# A helical minibinder modelled against guanylate kinase

The target is guanylate kinase from Eubacteriales, possibly a single domain of it.

Target sequence: MKKGSLIVLSGPSGSGKGTVVGELVKNSDFCVSVSATTRSPRDGEKEGVNYFFKTKEEFIALIDNNELIEYAEYLGNFYGTPSKFVEEKRNEGKNVILEIEVVGAKNIKDKCPDATMIFLLPPSMSVLKERLQGRGTESPEQIKNRLERAKEELTYIGNYEHFVVNDDLNTTVNTIFNIIKGE

Starting design: SVEEMLKEAKEILERLDKGLKMPKERKEYYEKNPPKNKILIENVEKNFKWFSEFKDYVLEMEREVKALQ

Here is the predicted structure of the unmutated complex.
Amino acid sequence: MKKGSLIVLSGPSGSGKGTVVGELVKNSDFCVSVSATTRSPRDGEKEGVNYFFKTKEEFIALIDNNELIEYAEYLGNFYGTPSKFVEEKRNEGKNVILEIEVVGAKNIKDKCPDATMIFLLPPSMSVLKERLQGRGTESPEQIKNRLERAKEELTYIGNYEHFVVNDDLNTTVNTIFNIIKGE
Amino acid sequence: SVEEMLKEAKEILERLDKGLKMPKERKEYYEKNPPKNKILIENVEKNFKWFSEFKDYVLEMEREVKALQ
Repeated sequence: MKKGSLIVLSGPSGSGKGTVVGELVKNSDFCVSVSATTRSPRDGEKEGVNYFFKTKEEFIALIDNNELIEYAEYLGNFYGTPSKFVEEKRNEGKNVILEIEVVGAKNIKDKCPDATMIFLLPPSMSVLKERLQGRGTESPEQIKNRLERAKEELTYIGNYEHFVVNDDLNTTVNTIFNIIKGE
Repeated sequence: SVEEMLKEAKEILERLDKGLKMPKERKEYYEKNPPKNKILIENVEKNFKWFSEFKDYVLEMEREVKALQ
């Protein structure tokens, strides 16, 4: 009986991460772990689907009871990975996807060195330029802002083993399947 | 200031050079350990292209900053 893989999938806004996860889980060998967070739900988000939405007190209880594999603070909110679901599904032989932010991904790498660490890159440089550049003419302040955003994009790349350019959805999904198979 | 922006661009370029090192190392690994599916080799080529284009973009910004002097 083969234990399923733990997969961390990260990527910046515009990388298409959610769509890729949606395609991956159509394969019955894959599932996604729903994270706990202290962030308030956004419009359209549902409890137990997007996140388990917790108060700070409830989140602290999860920490104290060792119910999280990892947790991290990001932009003033806590995010954490519930351990029970991940272990149960991996023991069933399912590959478990963690769709988490770059800080949480580092914590998983530190605690679970066997995790497959994948970073999605936006489909093209033009998409990246639009996200970094914004609309408008070039002032010195705009150049400074573009440089700052470019630096932020590169902060965590050293924590990932694999980079996948999401230019064609089917190709991206097949690339990820082959990375996980070790091919 | 122009000096601060040039320093920032240089730091970004150094990080991109490290990022370009990864696809080069992956390519070398696959040359010694051929994958069953060529899609993995194609992915390495996409990674190299993506990081190279990002570097070109930052180099263009660096030139724009120098033009402010």

The 69-residue binder lays two helices against the target. The first passes target Leu147, Lys151 and Leu154. The second runs from target Asn178, past Phe163 and the hydrophobic patch around Leu121 and Met125, to Arg146. Structures and outcomes are all computed, so every statement about binding is a prediction, not a measurement.

Each mutant is built on the running best, initially the starting design, and compared with it. All substitutions are in the binder.

## The Leu147 and Lys151 surface and its neighbours

The mutant carrying p.Glu8Asp and p.Val65Glu is predicted to bind less well. Asp8 keeps the salt bridge to target Lys151 but no longer packs against it, and Glu65 finds no stable partner. The binder shifts, and its Met5 leaves target Lys144 and Leu147, which may contribute to the loss.

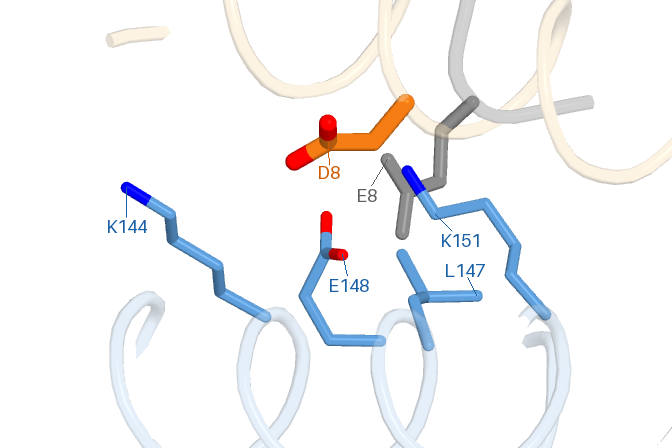
Close-up of p.Glu8Asp near target Leu147 and Lys151, with the old binder overlaid on the new pose, the old side chain gray, the new one orange and target residues blue. Throughout, dashed lines are the polar contacts of just the one model drawn; the discussion ignores those that don't recur across predictions.

Should the binder carry p.Gly19Glu and p.Val65Ile, its predicted affinity holds roughly steady. Ile65 rests against target Ile143 and Leu147, which valine only grazes, while Glu19 brushes target Ile157 and Phe163. The extra contact brings no clear benefit, and neither substitution is kept.

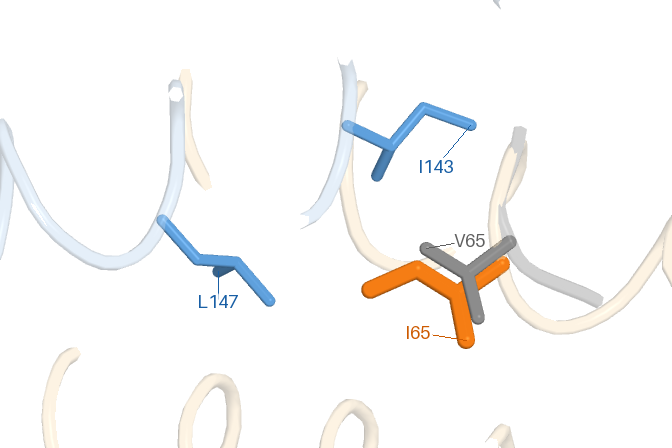
Close-up of p.Val65Ile with target Ile143 and Leu147.

Together, p.Arg15Lys, p.Ile39Arg, p.Glu53Gln and p.Phe54Leu weaken the modelled affinity. Of the target residues around Phe54, leucine retains Met125 and Leu154 but misses Leu128, Ala150 and Glu153. Arg39 keeps only Asn174 from the target surface that isoleucine covers, Gln53 leaves target Met125, and Lys15 stays on target Leu154. Thinner packing at several sites is a plausible cause.

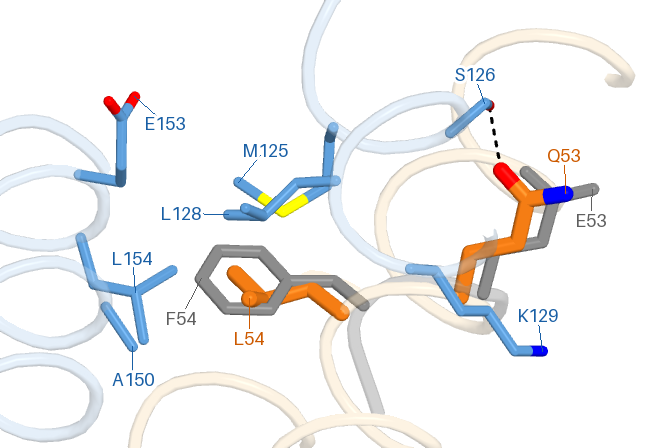
Close-up of p.Phe54Leu and p.Glu53Gln with target Met125, Leu128, Ala150 and Leu154.

If p.Ile39Lys and p.Met61Glu are made, binding is likely to be poorer. Lys39 abandons target Thr171, Asn174, Thr175 and Asn178. Glu61 trades methionine's packing on target Arg146 and Leu147 for a salt bridge to Lys151, close to the like charge of Glu148. Either change could be responsible.

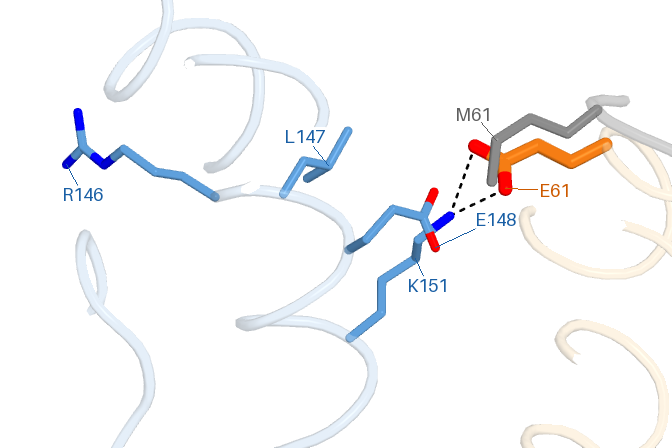
Close-up of p.Met61Glu with target Arg146, Leu147, Glu148 and Lys151.

## The Leu121 patch and the Asn178 helix

Introducing p.Leu16Phe, p.Trp50Tyr, p.Tyr57Arg and p.Met61Tyr gives looser predicted binding. Tyr50 keeps tryptophan's hydrogen bond to the backbone of target Pro122 and adds one to that of Met125, but loses Leu128. Arg57 gives up target Met125 and Lys129, Phe16 hardly reaches target Leu154, and Tyr61 exchanges target Arg146 for Ile143. The new hydrogen bond apparently cannot offset the disturbed packing.

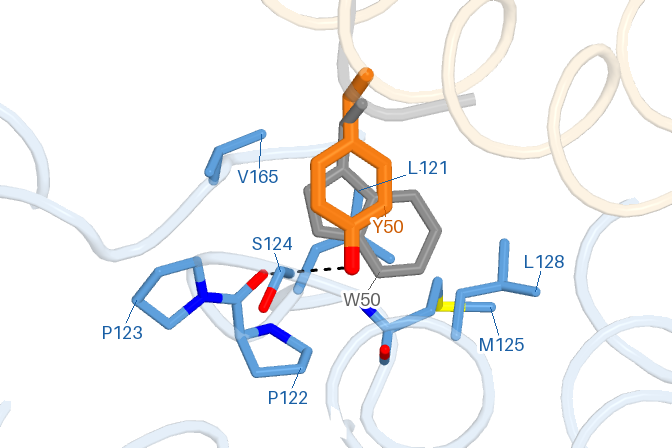
Close-up of p.Trp50Tyr with target Leu121, Pro122, Met125 and Leu128.

The combination of p.Glu8Leu, p.Leu40Val, p.Asn43Gln and p.Glu64Gln seems, in the model, to hurt binding. Leu8 gives up the salt bridge to target Lys151 while spreading onto Leu147 and Glu148. The shorter Val40 loses target Asn178, Ile179 and Glu183, and Gln43 lacks asparagine's hydrogen bond to the backbone of target Phe163. At position 64, a salt bridge to target Arg146 becomes a hydrogen bond. These effects cannot be separated here.

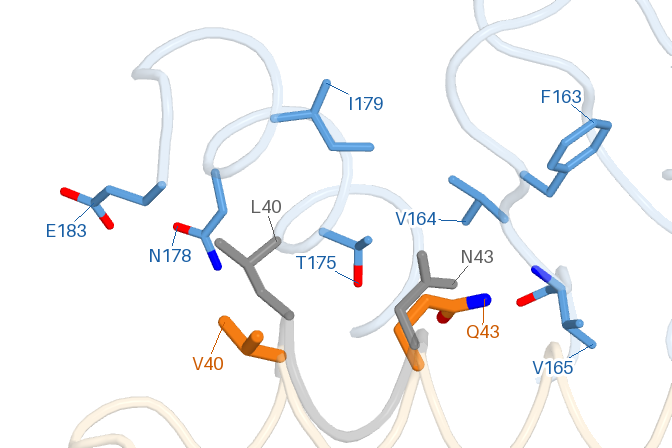
Close-up of p.Asn43Gln and p.Leu40Val with target Phe163, Thr175, Asn178 and Ile179.

With p.Met5Val, p.Arg26Leu, p.Asn37His and p.Trp50Ile, the expected affinity falls sharply. The complex cannot be modelled reliably, so the new contacts are unknown. The replaced residues span the interface: Met5 lies on target Ile143, Lys144 and Leu147, Arg26 bonds to the backbone of target Glu161, Asn37 meets target Asn178, and Trp50 fills the target's Leu121 patch.

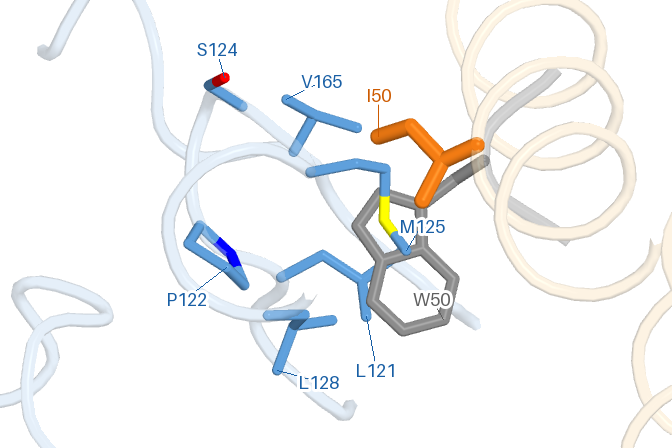
Close-up of p.Trp50Ile with target Leu121, Pro122, Leu128 and Val165.

The set p.Ile39Tyr, p.Leu40Val, p.Phe51Leu and p.Glu64Asp greatly weakens predicted affinity. Leu51 loses phenylalanine's contacts with target Ile157 and Phe163. Tyr39 and Val40 largely release target Asn178, whereas Asp64 preserves the salt bridge to target Arg146. Lost packing in the middle and at one end of the second helix may together explain the drop.

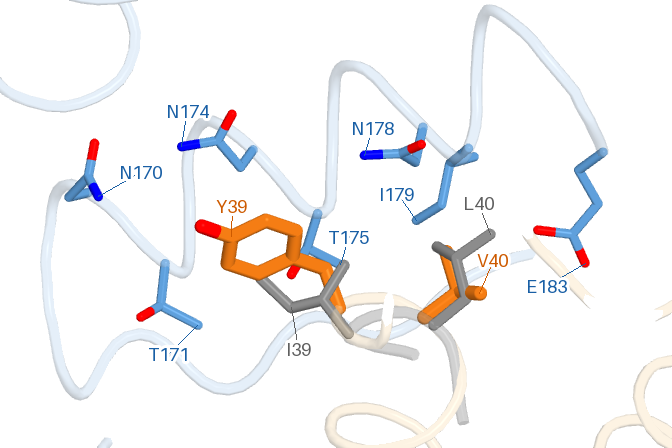
Close-up of p.Ile39Tyr and p.Leu40Val with target Thr171, Thr175, Asn178 and Ile179.

## From Leu147 to the Leu121 patch

If p.Glu11Met and p.Met61Asp are made, binding is likely to be comparable, and the running best stands. Met11 forfeits the salt bridge to target Lys151. Asp61 forms one instead, leaving target Arg146 and Leu147, and the binder shifts. An acid at position 61 is therefore tolerable in this context, although the contacts do not show why this pair fares differently from the one containing Glu61.

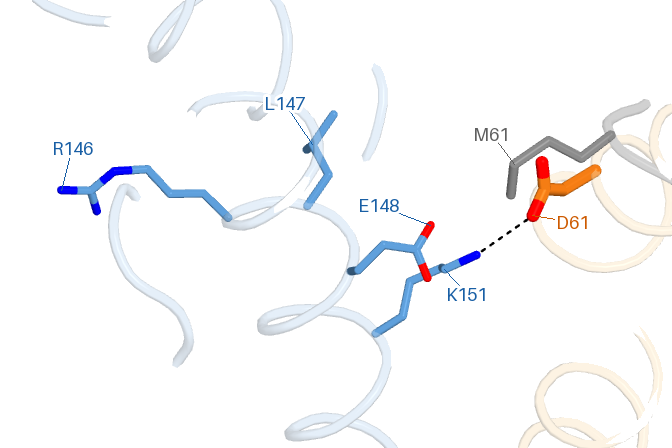
Close-up of p.Met61Asp with target Arg146, Leu147, Glu148 and Lys151.

Introducing p.Glu8Leu, p.Ile12Ala, p.Arg15Met and p.Trp50Phe gives tighter predicted binding, and this mutant becomes the running best. Met15 removes a positive charge near target Lys151 and packs against Lys151, Leu154 and Thr155. Leu8 covers target Leu147, which the smaller Ala12 vacates, and binder Glu4 gains a salt bridge to target Lys144. Phe50 stays on target Leu121, Pro122 and Leu128 without tryptophan's hydrogen bond.

Reduced repulsion and rearranged nonpolar packing may account for the gain. No single substitution can be credited, and Leu8 also appears in an earlier, less favorable mutant.

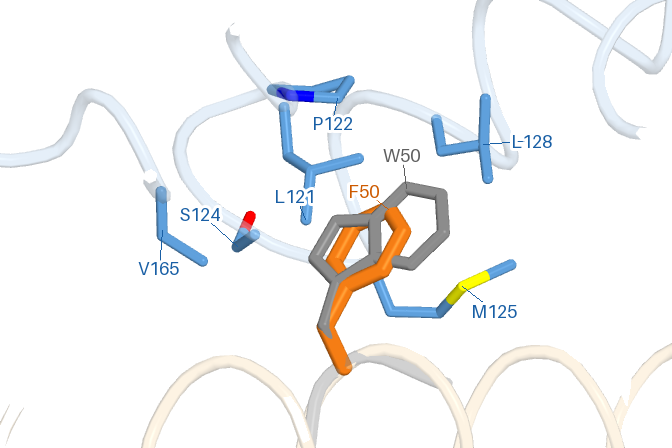
Close-up of p.Trp50Phe with target Leu121, Pro122, Ser124 and Leu128.

In the model, p.Leu8Arg, p.Phe50Tyr, p.Phe51Leu and p.Glu53Ile together seem to hurt binding. Arg8 pairs with target Glu148, but leaves Leu147 and sits near the positive Lys144, whose salt bridge to binder Glu4 disappears. Tyr50 moves off target Pro122 and Leu128, Leu51 retains only target Phe163, and Ile53 moves from target Met125 to Leu128 and Lys129. Charge conflict and a less well filled patch may both matter.

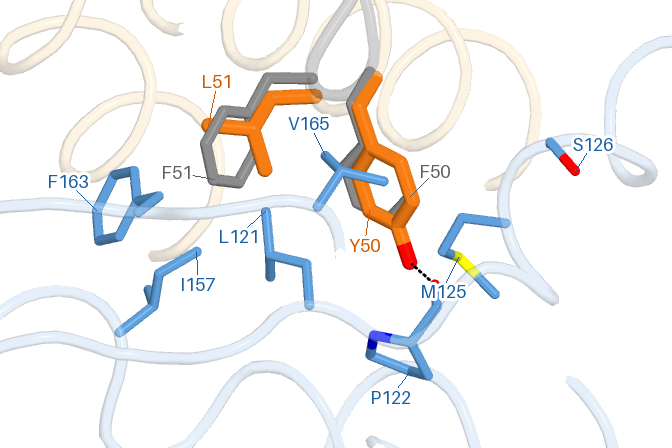
Close-up of p.Phe50Tyr and p.Phe51Leu with target Leu121, Met125, Ile157 and Phe163.

## The Leu128 pocket and the Ile143 end

Should the binder carry p.Met5Glu and p.Phe54Leu, its computed affinity falls. Glu5 keeps target Lys144 but loses the nonpolar Ile143 and Leu147. Leu54 no longer reaches target Leu132 or Ala150. Both Leu54 mutants fill this pocket less completely, suggesting that leucine is too small, though neither isolates it.

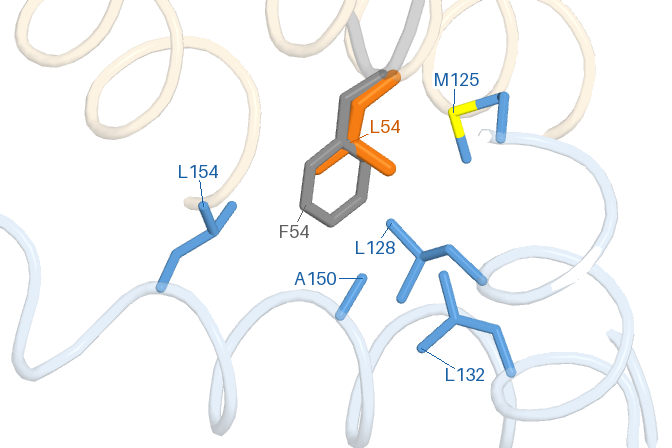
Close-up of p.Phe54Leu with target Met125, Leu128, Leu132, Ala150 and Leu154.

Combining p.Ala9Phe, p.Asn43Val, p.Phe54Trp and p.Met61Trp severely weakens modelled affinity, and no dependable binding geometry emerges. Large rings replace Ala9 and Met61 near target Leu147, and Phe54 grows within its pocket, so crowding is conceivable. Valine's side chain also cannot reproduce the hydrogen bond from Asn43 to the target backbone.

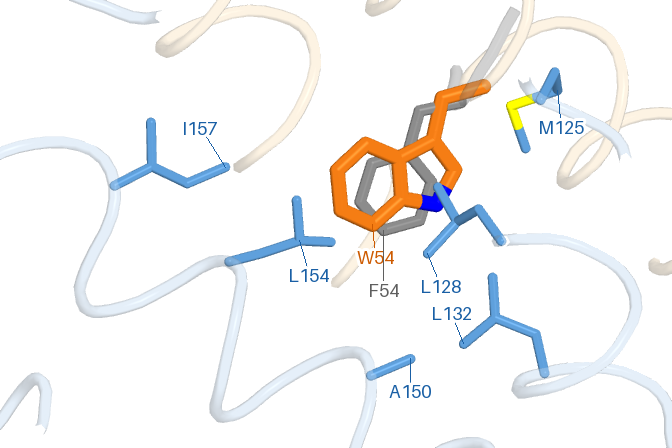
Close-up of p.Phe54Trp with target Met125, Leu128, Leu132 and Leu154.

## The Phe163 surface and the flanking helices

If p.Gly19Leu and p.Met61Leu are made, binding is likely to be better, and both are carried forward. Leu19 packs against target Ile157 and Phe163, where glycine makes no lasting contact, while Leu61 keeps methionine's target partners, Arg146 and Leu147. Binder Arg26 gains a hydrogen bond to target His162, and binder Glu64 loses its salt bridge to target Arg146. Newly covered hydrophobic surface is a reasonable explanation, but position 19 is not tested alone.

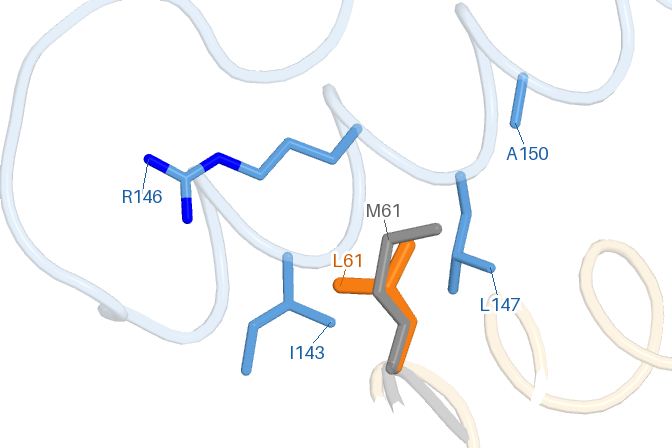
Close-up of p.Met61Leu with target Ile143, Arg146, Leu147 and Ala150.

Introducing p.Met5Gln, p.Met15His, p.Lys46Gln and p.Val58Tyr gives much looser predicted binding. Gln5 bonds to the backbone of target Pro140 but loses Ile143, His15 leaves target Lys151, and Gln46 drops the salt bridge to target Asp167. Tyr58 presses on target Leu147 and Ala150, which valine scarcely meets, while binder Phe51 loses target Leu121 and Ile157. The scattered losses appear to outweigh the additions.

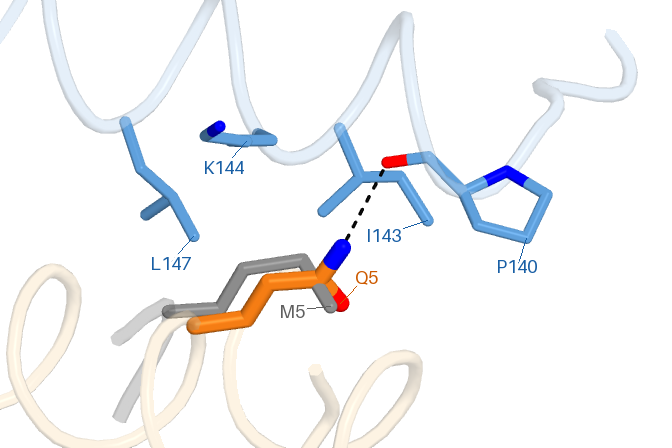
Close-up of p.Met5Gln with target Pro140, Ile143, Lys144 and Leu147.

The mutant with p.Ala12Gly, p.Leu16Gln, p.Leu19Ile and p.Leu40Arg shows little change in predicted binding and is not adopted. Ile19 still covers target Ile157 and Phe163, Gln16 still meets target Leu154, and Gly12, like alanine, makes only glancing contact. Arg40 preserves leucine's packing on target Asn178 and Ile179, presumably through its long aliphatic stem.

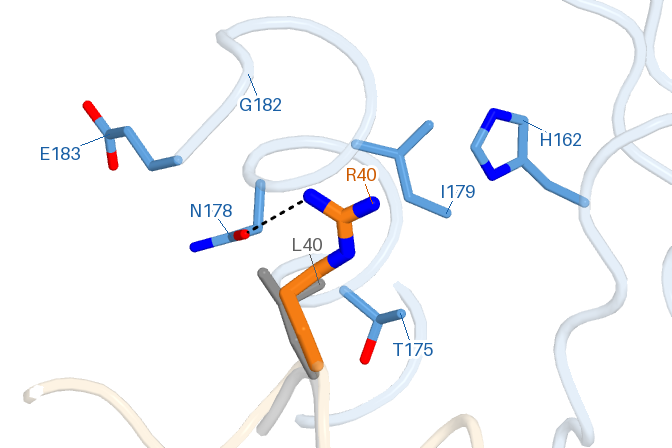
Close-up of p.Leu40Arg with target Thr175, Asn178, Ile179 and Glu183.

## The final design and what the target favors

The best design overall carries p.Glu8Leu, p.Ile12Ala, p.Arg15Met, p.Gly19Leu, p.Trp50Phe and p.Met61Leu. It is predicted to bind far better than the starting design, with a confidently modelled interface.

Final design: SVEEMLKLAKEALEMLDKLLKMPKERKEYYEKNPPKNKILIENVEKNFKFFSEFKDYVLELEREVKALQ

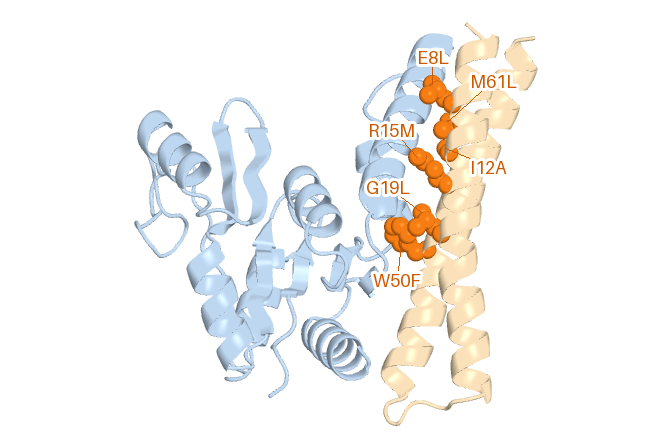
The whole final complex, with the target pale blue, the binder pale orange and side chains that differ from the start as orange spheres.

Because substitutions always come in groups, preferences at individual positions are inferences. The predictions favor a binder core of phenylalanines: position 50 on the target's Leu121 patch, 51 on Ile157 and Phe163, and 54 between Met125, Leu128 and Leu154. Around it they favor nonpolar side chains, with Met5, Leu8 and Leu61 around target Leu147, Met15 beside target Lys151, leucine or isoleucine at 19, and Ile39 on the target's Asn178 helix. Position 40 appears to need reach, accepting leucine or arginine, and position 12 can be small in this arrangement.

The favored designs also keep polar anchors, namely binder Asn43 and Asn47 on the backbone of target Phe163, and binder Lys46 paired with target Asp167. The predictions argue against leucine at 51 or 54, tyrosine at 50, polar residues at 5, basic residues at 39, valine at 40, and several bulky rings added at once. A new salt bridge or hydrogen bond gained at the expense of nonpolar packing is not, on this evidence, expected to improve binding.